Q: The target is the ribonuclease VapC from Actinomycetota: MEGTGHHGRGCPVNGSVFVDTSVLVRLFDDDEPDRQAAARAVIGVVPGEDAGPALVLSAQVLAEFTDVATTRLVRPLPMVTARRALADLAELHVVPFDADLVLAAADTAGEHDLSIRDALVVEAAASSGCSRLLTEAIPHGTMVRGVAVEDPVHPDSTP

The starting minibinder is: MSEEEKLAREVYERYEDQAETMLFILKRNGVENAEEQLELWREDFRENPEEIIREYQEQRERQ

The two are predicted to dock like this:
């Protein structure tokens, strides 16, 4: 009842947050404790608190998470563990990867001087109705397609 | 406590933190069977703890 979404999107409230790979992997990155804590706080993974935004991911982010979590962290996840985490993450709201998304991202990349990779993330966030995008890849405070980009460790970031 | 026992404990504690992080995320997002997913994490470790510990060591050494 508290949400204003009455179109059956699967999100409990407006103000869902899209989580980019760079932030998602911080949840599991014990060797970057400040970034881990900031990501956990913004996503609402804090013991004793019940409030937190509804999360949206994309198929692109799931694929990148699997690669980054197993190959690029100082203490990487074993693949069997990453596969278990991936199965859980796939139960969330996941934006599919299709040609229409790529075409929109190409326009956005040109218009806003973003890489195609970053533009795909922005378009997934925008097309799913997210007003916030959590990422380390695009400068904090950027506004693209009506989406506010946030870096969780930035002083102005909203927990 | 032997060095092997210390490693196993460290891997287990990290594994449980990862599993609990996912439980919290799933519950916050209305995933109905979140607690069944946590049990799958625990069953994976319980059934093959040596494989998970060994893979952790091997991946870390390759980095």
């Amino acid at each position: 009842m508290e949400g204003t979404g009455h179109h059956g999107r699967g999100c409990p409230v407006n103000g869902s947050v899209f989580v980019d790979t760079s932030v998602l992997v911080r949840l599991f990155d014990d060797d970057e404790p400040d970034r881990q804590a900031a990501a956990r706080a913004v996503i609402g993974v804090v013991p004793g608190e019940d409030a937190g935004p509804a999360l949206v991911l994309s198929a692109q982010v799931l694929a990148e998470f699997t690669d980054v979590a197993t190959t690029r962290l100082v203490r990487p996840l074993p693949m069997v563990t990453a596969r278990r985490a991936l199965a859980d993450l796939a139960e969330l709201h996941v934006v599919p990867f299709d040609a229409d998304l790529v075409l929109a991202a190409a326009d956005t990349a040109g218009e806003h001087d973003l890489s195609i990779r970053d533009a795909l993330v922005v378009e997934a966030a925008a097309s799913s109705g997210c007003s916030r995008l959590l990422t380390e890849a695009i400068p904090h405070g950027t506004m693209v397609r009506g989406v506010a980009v946030e870096d969780p460790v930035h002083p102005d970031s909203t927990p | 406590m032997s060095e092997e026992e210390k490693l196993a404990r460290e891997v287990y504690e990290r594994y449980e933190d990862q599993a609990e992080t996912m439980l919290f995320i799933l519950k916050r997002n209305g995933v109905e069977n979140a607690e069944e997913q946590l049990e799958l994490w625990r069953e994976d470790f319980r059934e093959n703890p040596e494989e998970i510990i060994r893979e952790y060591q091997e991946q870390r050494e390759r980095q």

A: All structures and binding outcomes here are computational predictions, and none has been measured.

Q: The first round changes the binder's E to D at position 55, in helix 3, and Q to Y at position 63, its last residue. E55 touches target P78 and hydrogen-bonds to M79's backbone, while Q63 meets T71 and P76. What happens?

A: Predicted affinity is about the same, so the starting design remains the template. D55 keeps only P78, and Y63 moves to target V74. The lost contacts seem dispensable.

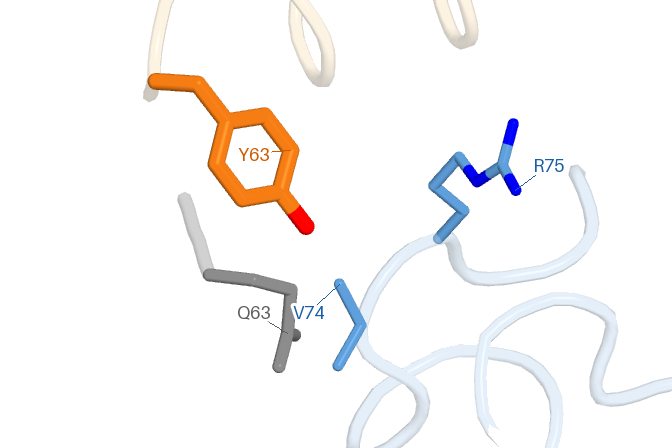
Q to Y at position 63 near target V74 and R75, with the old binder overlaid on the new pose, old side chain gray, new orange and target residues blue. The close-ups each come from a single predicted structure, whose polar contacts are dashed; the text goes by what most predictions agree on, which may be fewer bonds.

Q: Next, in helix 1, come R to W at position 14 and R to Y at position 28. R14 pairs with target D30 and contacts R75; R28 hydrogen-bonds to the target backbone at G44 and E49 to A51.

A: The modelled interface deteriorates, and neither is kept. W14 hydrogen-bonds to target D30 and lies against L77 and P78, but Y28 only grazes G44, P47 and G48. The rings may not repay the lost salt bridge and backbone bonds.

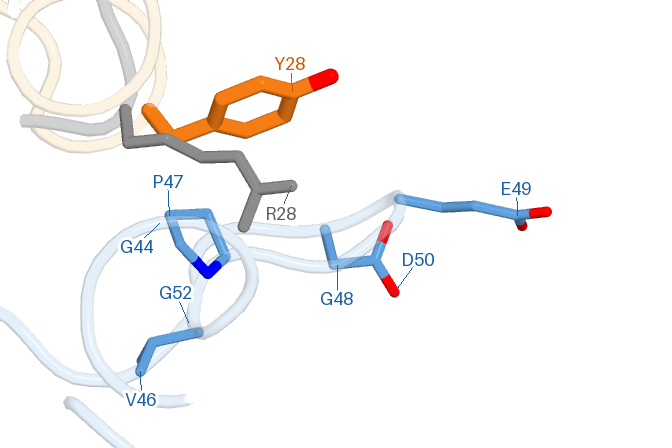
R to Y at position 28, with target G44, V46 to D50 and G52.

Q: What about F to N at position 24 and G to D at position 30? F24, in helix 1, rests on target V45, and G30, in the following loop, has no steady contact.

A: Predicted affinity is higher, and both enter the template. N24 touches target V46, while the binder's D30 finds no partner. Nearby, binder T21 gains target L27, and R28 gains a backbone bond to V42 while losing G44's. Helix 1 may sit better, though neither mutation can be credited alone.

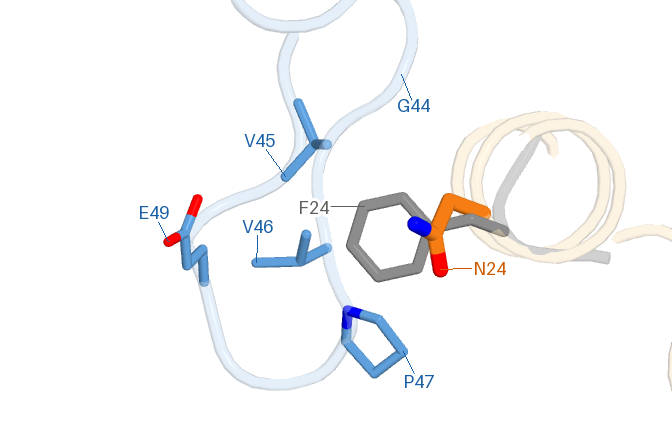
F to N at position 24, with target G44 to P47 and E49.

Q: Now take I to W at position 25, in helix 1, and N to Y at loop position 48. I25 touches target L27 and L92, and N48 brushes V80.

A: This is predicted to destabilize the complex greatly, so the template stands. W25 reaches deep among hydrophobic target residues, including V19, L24, I43, L55 and L89, and Y48 leans on V80. Binder M22 loses target A85. Despite its added contacts, tryptophan may be too bulky here.

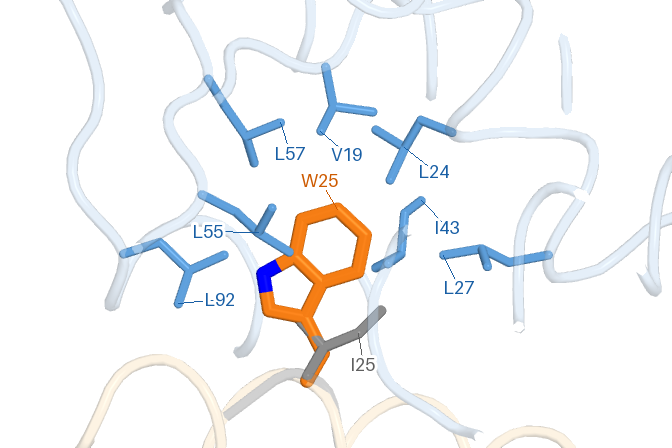
I to W at position 25, with target V19, L24, L27, I43, L55, L57 and L92.

Q: And D to K at position 44, with N to Q at position 48? D44, in helix 2, forms a salt bridge with target R84, and N48 skims V80.

A: Predicted affinity is far lower, and both are dropped. K44 touches target V80, and Q48 has no lasting contact. The charge reversal is the likely cause, since it removes the bridge and brings a positive group toward R84, although position 48 changes too.

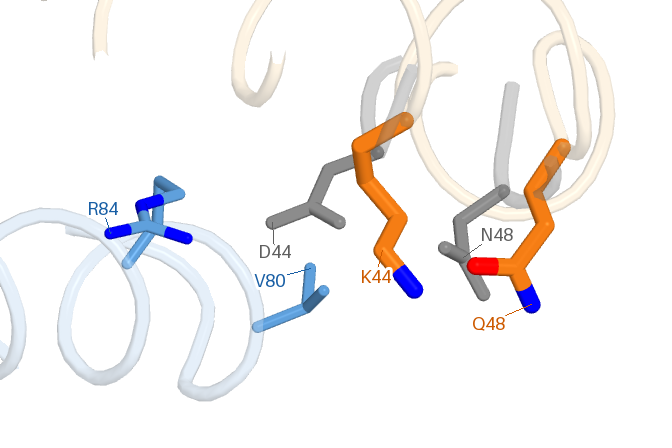
D to K at position 44 and N to Q at position 48, with target V80 and R84.

Q: Another round has Q to R at position 37, in helix 2, and Q to V at position 59, in helix 3. Q37 lies against target D88; Q59 touches R75 and hydrogen-bonds to P76's backbone.

A: The modelled interface improves, making this the new template. R37 forms salt bridges with target D88 and E91, V59 nestles against P76 and P78, and binder Y56 gains a hydrogen bond to T81. A positive charge beside acids and a nonpolar group beside prolines could both contribute.

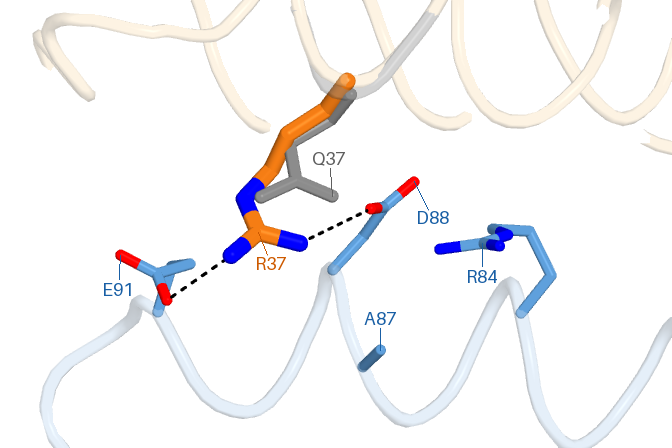
Q to R at position 37, with target R84, A87, D88 and E91.

Q: How do D to N at position 17 and R to Y at position 28 fare? In helix 1, D17 pairs with target R40 near target D30. R28 now bonds to the backbone of V42 and P53 and touches I43, V45 and L55.

A: The pair is predicted to be harmful and is discarded. N17 has no steady contact, and Y28 lies along target G44, V45 and A51 without backbone bonds. Tyrosine here has again accompanied a predicted decline, suggesting those bonds matter, but the lost salt bridge could also count.

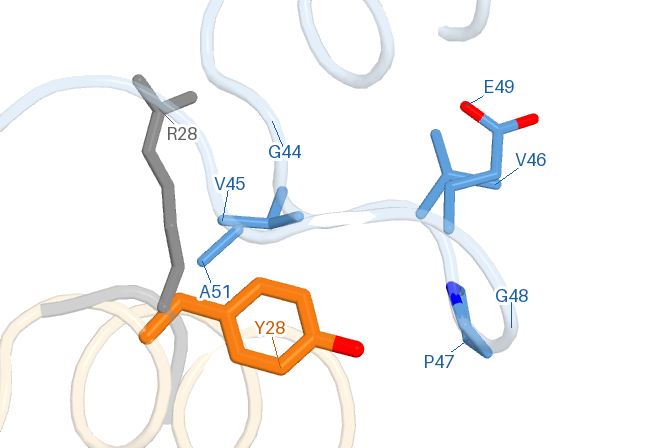
R to Y at position 28, with target G44 to E49 and A51.

Q: Consider T to E at position 21, in helix 1, and L to D at position 40, in helix 2. T21 touches target L27 and hydrogen-bonds to R40; L40 lies against R84.

A: Predicted affinity is lower, leaving the template unchanged. E21 bridges to target R40 but also sits against L27 and F28, and D40 hardly reaches R84. Binder R14 loses its bridge to target D30. Placing a charge against hydrophobic residues may cost more than the new pairing returns.

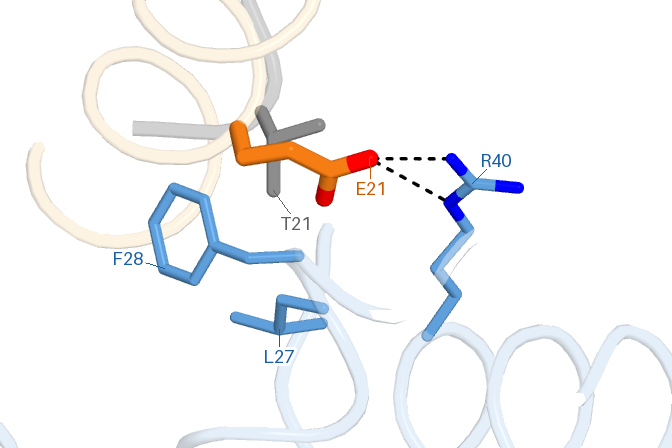
T to E at position 21, with target L27, F28 and R40.

Q: What of Y to Q at position 15, in helix 1, and V to R at loop position 31? Y15 lightly touches target T81, and V31 rests against E91.

A: The modelled interface deteriorates sharply, and neither carries forward. Q15 hydrogen-bonds to target T81 and R31 bridges to E91, but binder Y56 loses T81 and Q18 loses L77. The old side chains may help support the binder's shape; the contacts alone do not explain so large a drop.

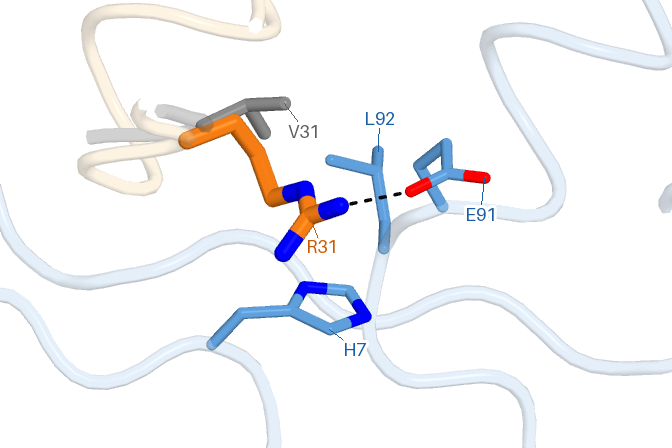
V to R at position 31, with target H7, E91 and L92.

Q: At the end of helix 1 come R to Q at position 28 and N to Q at position 29. R28 holds the target backbone at V42 and P53, while N29 bonds to L55's backbone and touches L92.

A: These are predicted to be harmless, with no gain to change the template. Q28 hydrogen-bonds to the target backbone at V45, and Q29 at P53 and L55. Arginine therefore seems replaceable when other side chains supply backbone bonds.

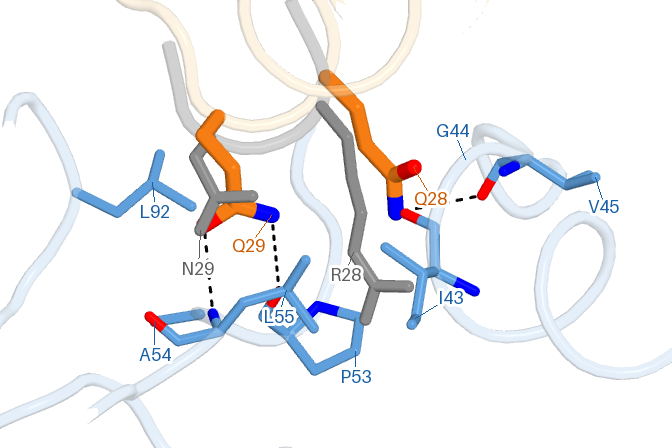
R to Q at position 28 and N to Q at position 29, with target I43 to V45, P53 to L55 and L92.

Q: Then there are L to Q at position 40, which lies against target R84, and R to A at position 62, in helix 3 with no steady contact.

A: Predicted affinity barely moves, and the template stays. Q40 only grazes target R84, and A62 stays clear. The leucine contact looks optional, which hints that the earlier decline came from E21 or from aspartate specifically.

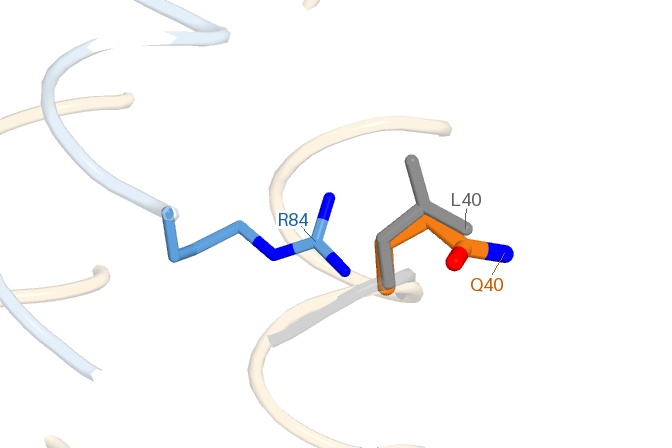
L to Q at position 40, with target R84.

Q: Suppose the mutations are D to Y at position 17 and R to L at position 62. D17 bridges to target R40, and R62 has no partner.

A: The modelled interface holds about level, so neither is adopted. Y17 lies against target R40 and hydrogen-bonds to it, while L62 makes no steady contact. Tyrosine may compensate for the salt bridge by staying engaged with R40, as asparagine does not.

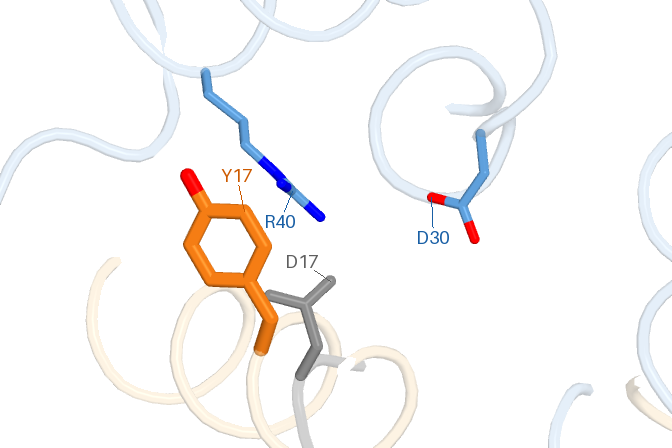
D to Y at position 17, with target D30 and R40.

Q: What if R to L at position 62, away from the target, comes with E to F at position 55, which touches target P78?

A: Again the predicted effect is neutral, and the template is retained. F55 spreads over target P76, L77 and P78, with L62 still unengaged. Binder Q18 loses L77 and Y56 its bond to T81, perhaps offsetting the ring's contacts.

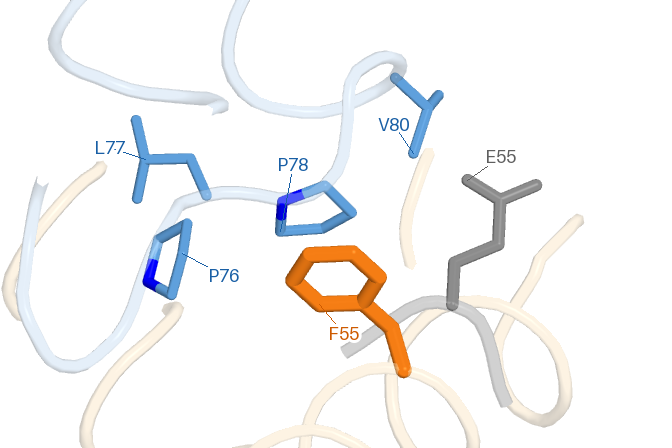
E to F at position 55, with target P76 to P78 and V80.

Q: Helix 1 next gets N to S at position 24 and L to R at position 26. N24 brushes target G44, and L26 rests against D88.

A: They are predicted to destabilize the complex and are set aside. S24 bonds to target V45's backbone, and R26 contacts D88 and bridges to E91. Binder V31 and R37 lose close contact with E91, so the new arginine may compete for an acid already served.

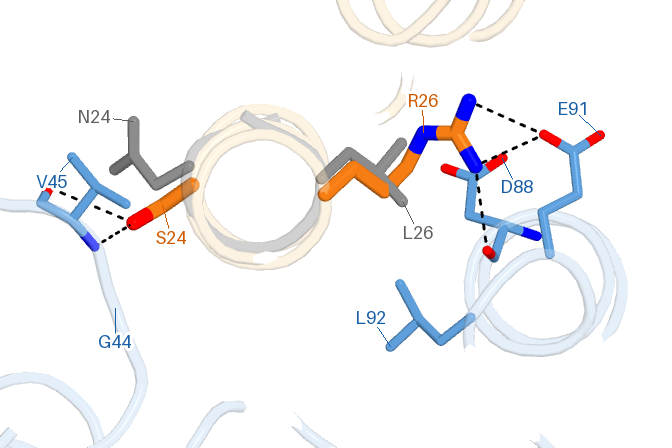
N to S at position 24 and L to R at position 26, with target G44, V45, D88, E91 and L92.

Q: How about R to K at position 28 and R to Q at position 37? R28 bonds to the target backbone at V42 and P53, and R37 bridges to D88 and E91.

A: Predicted affinity is lower, so both arginines stay. K28 finds backbone bonds at target G44, E49 and D50, but Q37 merely touches D88. Since position 28 tolerates glutamine alongside Q29, the lost salt bridges are the likelier cause.

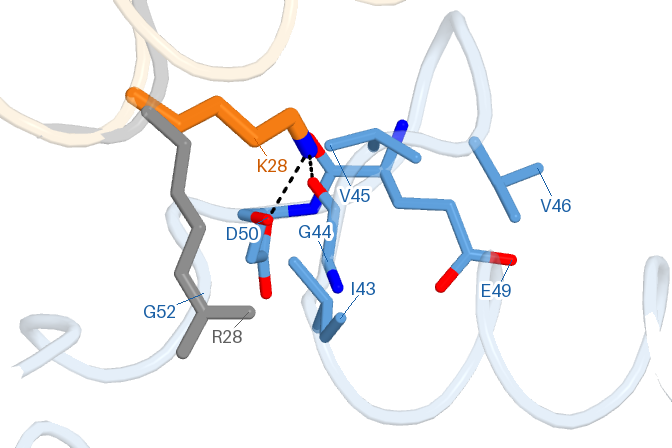
R to K at position 28, with target I43 to V46, E49, D50 and G52.

Q: In helix 3, take E to Y at position 55 and Y to R at position 56. Both old residues touch target P78, and Y56 also hydrogen-bonds to T81.

A: Predicted affinity is essentially unchanged, and the template holds. The binder shifts its pose, with Y55 on target P76 and R56 bridging to target D30, close to the positive R75. Binder D17 loses its bridge to R40, so gains and losses may cancel.

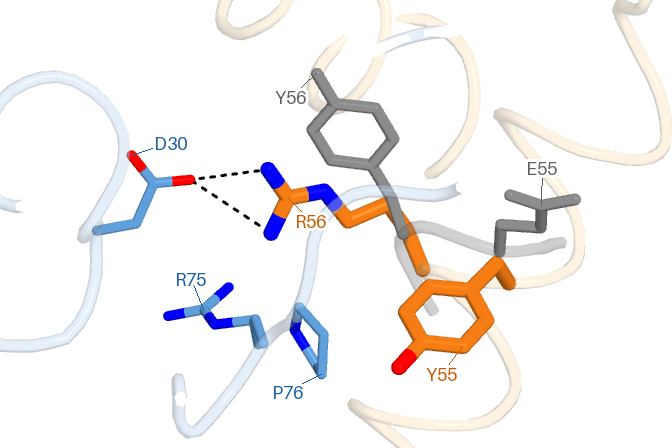
Y to R at position 56 and E to Y at position 55, with the old binder overlaid on the new pose, near target D30, R75 and P76.

Q: Which design is best overall?

A: It carries F to N at position 24, G to D at position 30, Q to R at position 37 and Q to V at position 59. Its interface is confidently modelled, and its predicted affinity is far higher than at the start: MSEEEKLAREVYERYEDQAETMLNILKRNDVENAEERLELWREDFRENPEEIIREYQEVRERQ

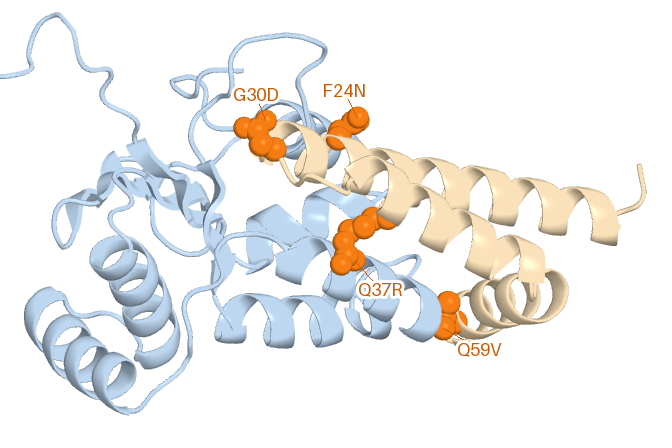
The final complex, with the target pale blue, the binder pale orange and side chains that differ from the start as orange spheres.

Q: What does this target want from a binder?

A: The predictions favor matched charges, especially arginine at binder position 37 for target D88 and E91, and aspartate at 44 for target R84. Binder R14 pairs with target D30, while aspartate or tyrosine at 17 serves target R40. Positions 28 and 29 suit side chains that donate hydrogen bonds to the target backbone.

Nonpolar contact comes from binder M22 against target F28 and L89, I25 against L27, W41 against T81 and A85, and V59 against P76 and P78, though M22 and W41 are never varied. Positions 55 and 62 appear tolerant.

Because mutations come in pairs, individual blame is uncertain, but the predictions argue against tryptophan at 25, tyrosine at 28, lysine at 44, glutamate at 21 and extra arginines at 26 or 31.